# Shaping an antibody interface against carbonic anhydrase

The target is a carbonic anhydrase, from a family of enzymes that interconvert carbon dioxide and bicarbonate. The binding site centres on a helix bearing both hydrophobic and positively charged side chains, along with the loop that follows it and neighbouring polar patches.

Target sequence: MENKFATCLNCMDGRTQLPVINWIKDSYPVEYVDMITEPGIVGLLSAEKYDTGFLKKLNISTNQHGSRHIFVVGHHDCAGNPVSEELHKKQVLISVAVLKRLLPSLEVIGLWVDEKFEVNKL

Starting antibody Fv: VH: EVQLVQSGAEVKKPGSSVKVSCKASGYTFKFDYMSWVRQAPGQGLEWMGEILLEPGRTYYAQKFQGRVTITADESTSTAYMELSSLRSEDTAVYYCARLITEDDNRERYWGQGTLVTVSS VL: NFMLTQPHSVSESPGKTVTISCTRSSGNIGVLGVQWYQQRPGSAPTTVIYRYNKRQSGVPDRFSGSIDSSSNSASLTISGLKTEDEADYYCQSLDQILKGWVFGGGTKLTVL

Heavy-chain residues carry the prefix H:, light-chain residues L:, and target residues none. Numbering is sequential along each chain. All structures and effects described here are computational predictions, not measurements. Each step modifies the running best, initially the starting antibody, and only improvements are carried forward.

## CDR-H2 and CDR-L3, around E48, A97 and R101

Step 1 is H:L52P, which, compared with the running best, produces far looser predicted binding. The leucine rests against A97 in the central helix, whereas proline makes no lasting contact. H:P55 also leaves I94, and H:Y33 and H:R57 lose their hydrogen bonds to the backbones of A97 and S46. Such widespread losses suggest that proline, which restricts the backbone, distorts the loop.

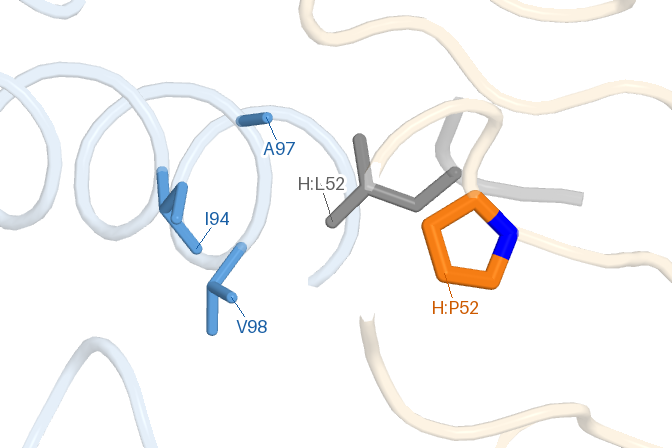
H:L52P near I94, A97 and V98, with the old side chain gray, the new one orange and target residues blue. The close-ups each come from a single predicted structure, whose polar contacts are dashed; the text follows the consensus of the predictions, so the two can differ.

In step 2, H:Y59F is expected to leave affinity about the same, so the tyrosine stays. Removing the hydroxyl ends the hydrogen bond and packing with E48, but the ring still lies against R101. The ring may therefore be the more useful part of this residue.

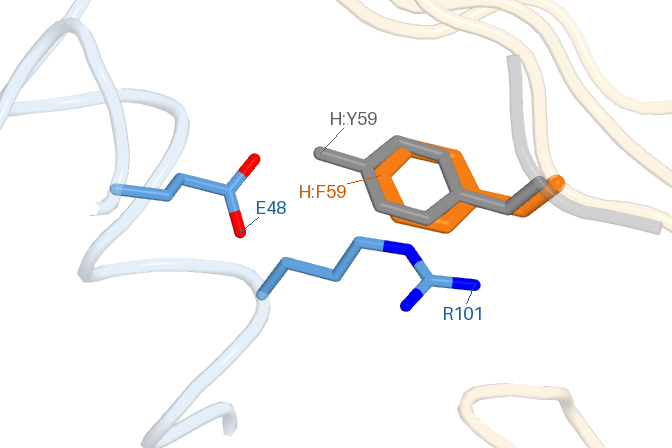
H:Y59F beside E48 and R101.

With L:G100V in step 3, predicted affinity increases, and the change is kept. Glycine and valine both merely graze R101. Elsewhere, L:V31 gains contact with N63 while L:L94 loses P104. These contacts do not clearly explain the gain, though replacing a flexible glycine might steady CDR-L3.

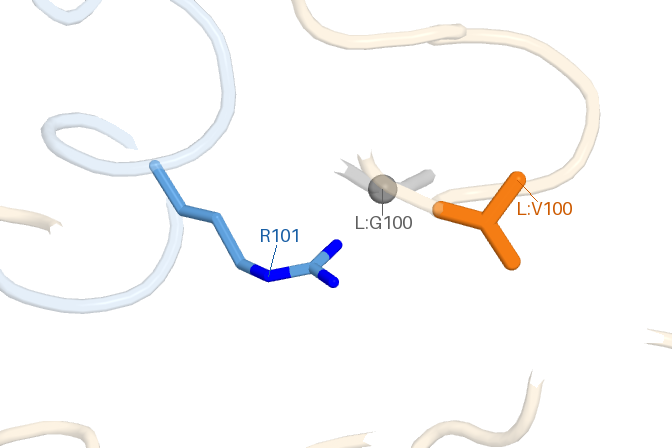
L:G100V next to R101.

Following H:R57K in step 4, the modelled complex is less stable. Arginine lies along E48, forms a salt bridge with it and hydrogen-bonds to the S46 backbone. Lysine hardly reaches E48. Since the charge is unchanged, the difference probably lies in arginine's longer reach and its broad guanidinium group, which can engage several partners at once.

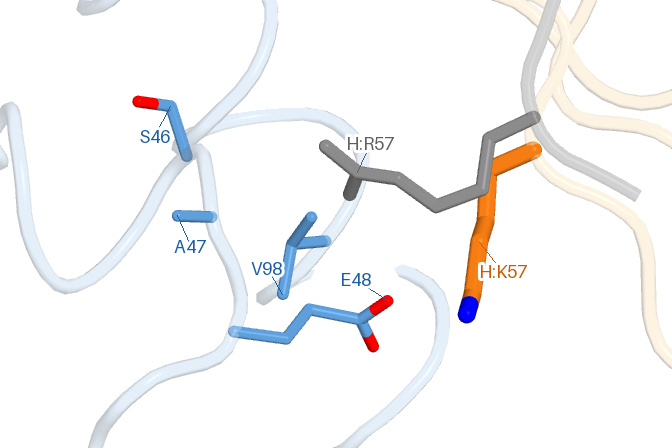
H:R57K with S46, A47, E48 and V98.

## The basic pair K100 and R101

The call for step 5, H:E102Q, is that predicted binding is essentially flat, so the change is dropped. Glutamate sits against K100. Glutamine instead touches V96, while its backbone and that of H:T101 hydrogen-bond to K100. The new bonds may simply offset the loss of a negative charge near the lysine.

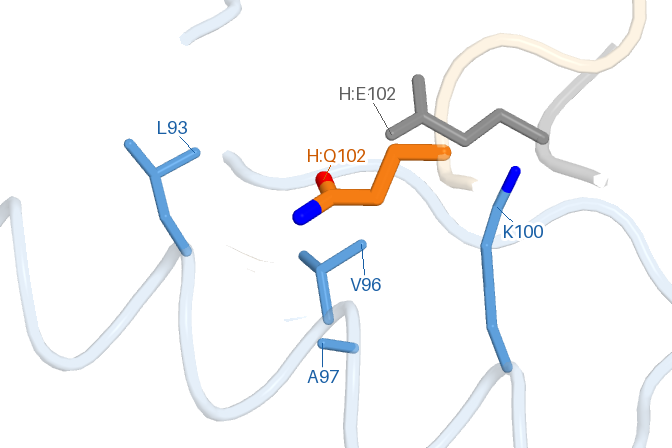
H:E102Q among L93, V96, A97 and K100.

Step 6 pairs H:Y59V with L:L32I and gives looser computed binding than the running best. Valine loses the tyrosine's contacts with E48 and R101, and H:Y33 loses its bond to A97. L:32 only skims the target as either leucine or isoleucine. Since phenylalanine is tolerated at H:59, the missing ring is a plausible cause, but neither change is tested alone.

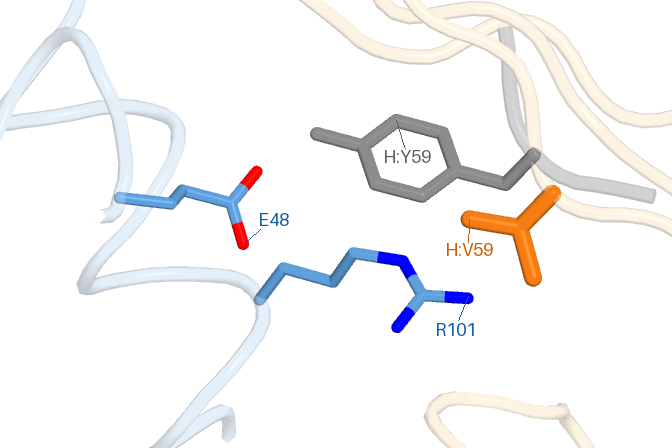
H:Y59V beside E48 and R101.

## Along the helix from K90 to R101

In step 7, H:F31P is expected to lower affinity. Phenylalanine spreads across L93, I94 and K90, whose long aliphatic stem offers hydrophobic surface too. Proline keeps L93 and I94 but loses K90, suggesting that its small ring covers too little of the patch.

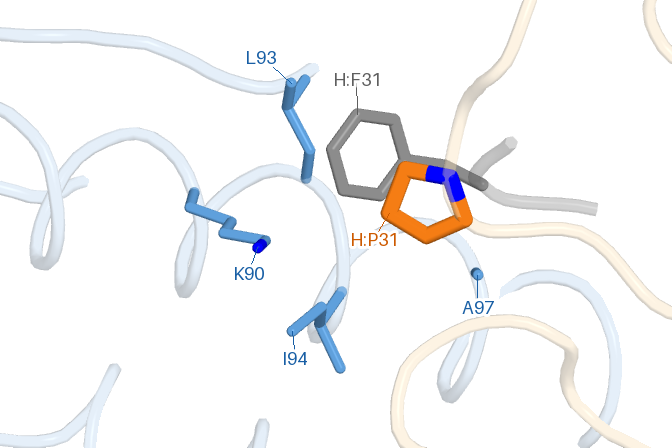
H:F31P facing K90, L93, I94 and A97.

If H:I100F is made, as in step 8, affinity is predicted to decrease. Isoleucine leans on R101, while phenylalanine contacts K100, R101 and P104, and more packing appears elsewhere. The contacts do not account for the decline. The ring may fit awkwardly, a reminder that touching more of the target need not help.

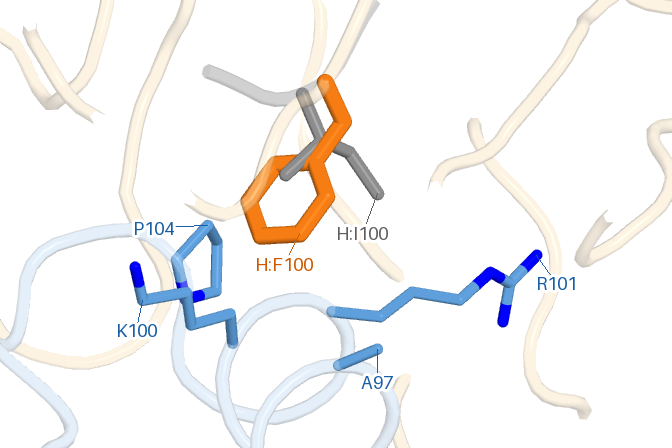
H:I100F among A97, K100, R101 and P104.

After H:F31S in step 9, the complex is computed to be less stable. Small, polar serine holds none of the phenylalanine's contacts with K90, L93 and I94. Together with the proline result, this points to a preference for a large hydrophobic side chain here.

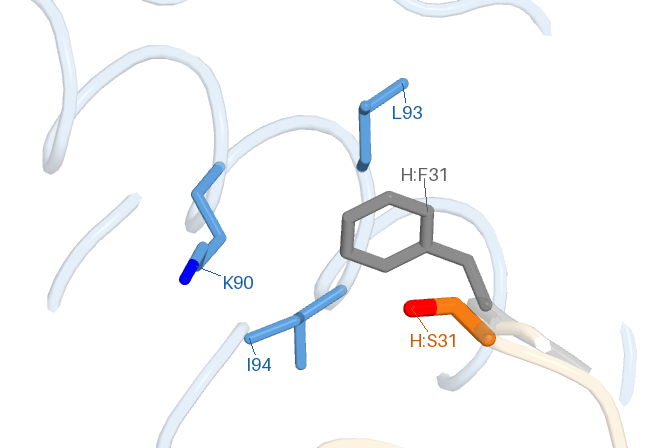
H:F31S facing K90, L93 and I94.

For step 10, which combines H:Y33I and L:V100E, the prediction is that binding is down. Isoleucine still meets R101 but gives up the tyrosine's packing on A97 and its hydrogen bond to that residue's backbone. Glutamate at L:100 forms no salt bridge with R101 and loses even the valine's glancing contact. Either change, or both, could be responsible.

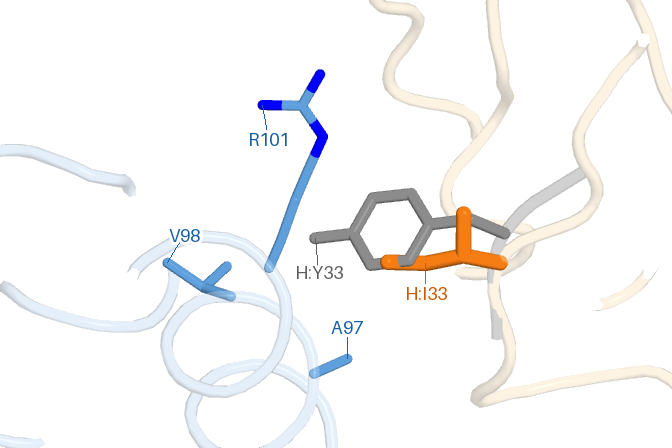
H:Y33I near A97, V98 and R101.

Step 11, H:Y33D, produces far looser predicted binding than the running best. Aspartate loses hold of both A97 and R101, and nearby H:F31 slips off I94. An acid might seem a natural partner for R101, but this one is probably too short to replace the tyrosine, and its charge is costly to bury unpaired.

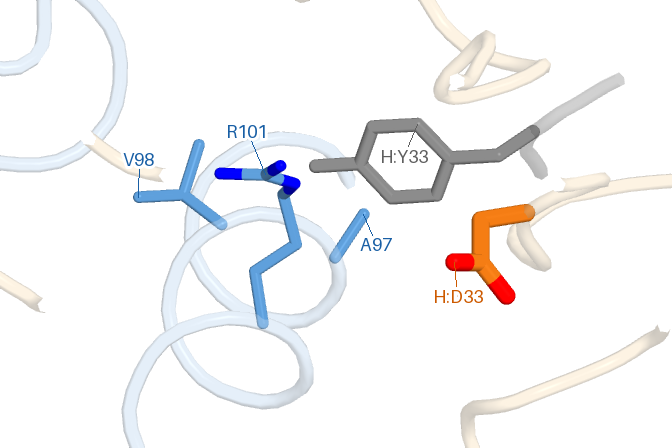
H:Y33D near A97, V98 and R101.

## Where the helix meets the P104 loop

In step 12, H:F29Y and L:L94F together are expected to raise affinity, and both are carried forward. H:29 makes no consistent target contact before or after. At L:94, phenylalanine lies against R101 and L102 just as leucine does, while H:E102 gains a salt bridge with K100. The larger ring may fill its space better, or H:Y29 may act indirectly; this step cannot separate the two.

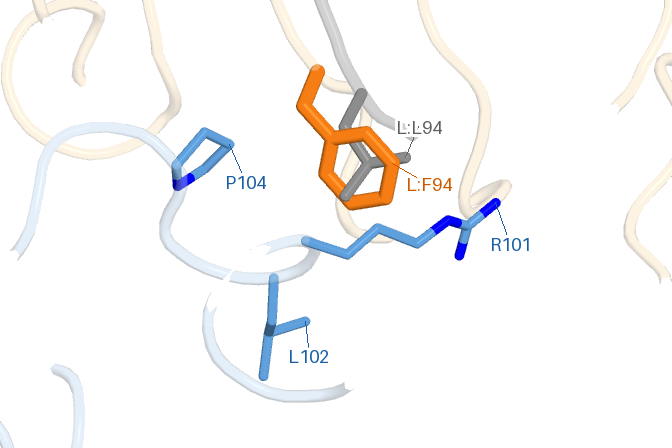
L:L94F with R101, L102 and P104.

With H:T101L in step 13, modelled affinity increases, and the change joins the running best. Threonine has no stable contact, whereas leucine settles against A97 and K100 and hydrogen-bonds to K100 through its backbone. The rest of CDR-H3 adjusts: the H:D103 backbone bonds to K100, H:I100 leaves K100 and R101, H:E102 loses its salt bridge, and H:D104 approaches the like-charged E107. The new packing and backbone bonds apparently outweigh these costs.

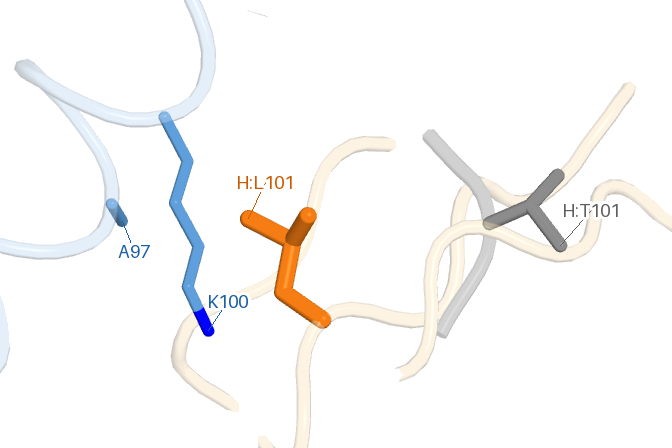
H:T101L beside A97 and K100, with the old binder laid onto the new pose.

Following H:R106Y and L:F94S in step 14, the predicted complex is less stable. Arginine, although close to the positive K100, hydrogen-bonds to the backbones of P104 and L106. Tyrosine removes that repulsion and touches K100 and P104, but keeps only the L106 bond. Serine at L:94 gives up most of the ring's contact with R101, L102 and P104, and L:Q96 loses its bonds to N59 and L102. Both changes may contribute.

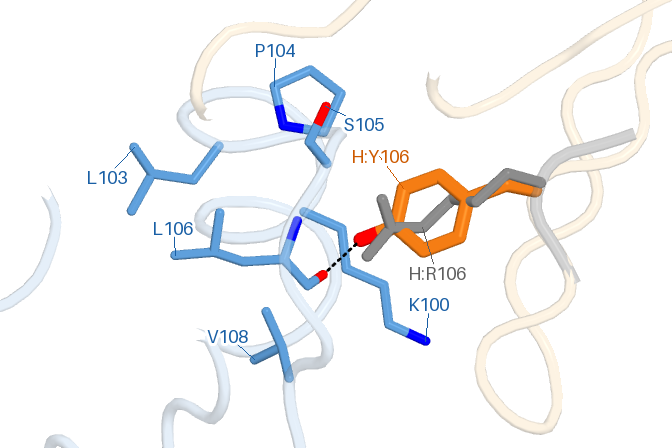
H:R106Y with K100, P104, S105 and L106.

## The interface as a whole

The best design comes from step 13 and carries H:F29Y, H:T101L, L:L94F and L:G100V. It is predicted to bind far better than the start, and its interface is modelled with confidence.

Final sequence: VH: EVQLVQSGAEVKKPGSSVKVSCKASGYTYKFDYMSWVRQAPGQGLEWMGEILLEPGRTYYAQKFQGRVTITADESTSTAYMELSSLRSEDTAVYYCARLILEDDNRERYWGQGTLVTVSS VL: NFMLTQPHSVSESPGKTVTISCTRSSGNIGVLGVQWYQQRPGSAPTTVIYRYNKRQSGVPDRFSGSIDSSSNSASLTISGLKTEDEADYYCQSFDQILKVWVFGGGTKLTVL

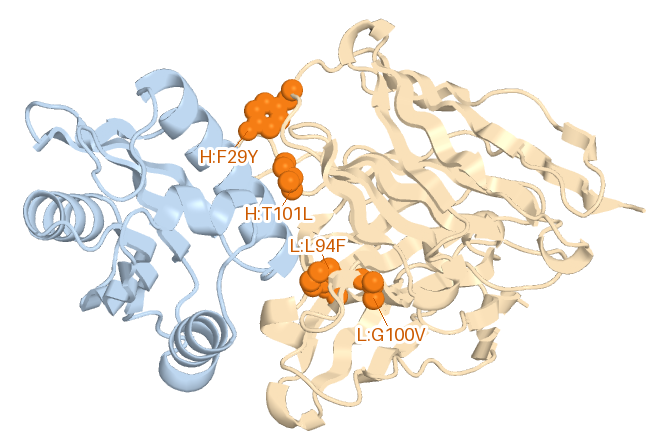
The final complex, with the target pale blue, the binder pale orange and side chains that differ from the start as orange spheres.

Along the helix, the predictions favor broad hydrophobic cover: phenylalanine at H:31 over K90, L93 and I94, leucines at H:52 and H:101 around A97, and tyrosine at H:33 spanning A97 and R101. H:59 appears to need an aromatic ring against R101, with the hydroxyl optional. Valine is favored over glycine at L:100. A bulky hydrophobic residue seems to suit L:94, though that evidence comes only from paired changes.

Around this core, they favor well-placed polar groups, notably arginine at H:57 for E48 and the S46 backbone. The final model also has salt bridges from H:E50 to R101, H:E54 to K90 and L:K99 to E48, plus CDR-L1 backbone bonds to S105, although no step tests these directly.

The predictions argue against proline at H:52, small residues at H:31, aspartate at H:33, lysine at H:57 and phenylalanine at H:100. Above all, they discourage trading a well-fitted aromatic ring for a charge simply because the target carries the opposite one nearby.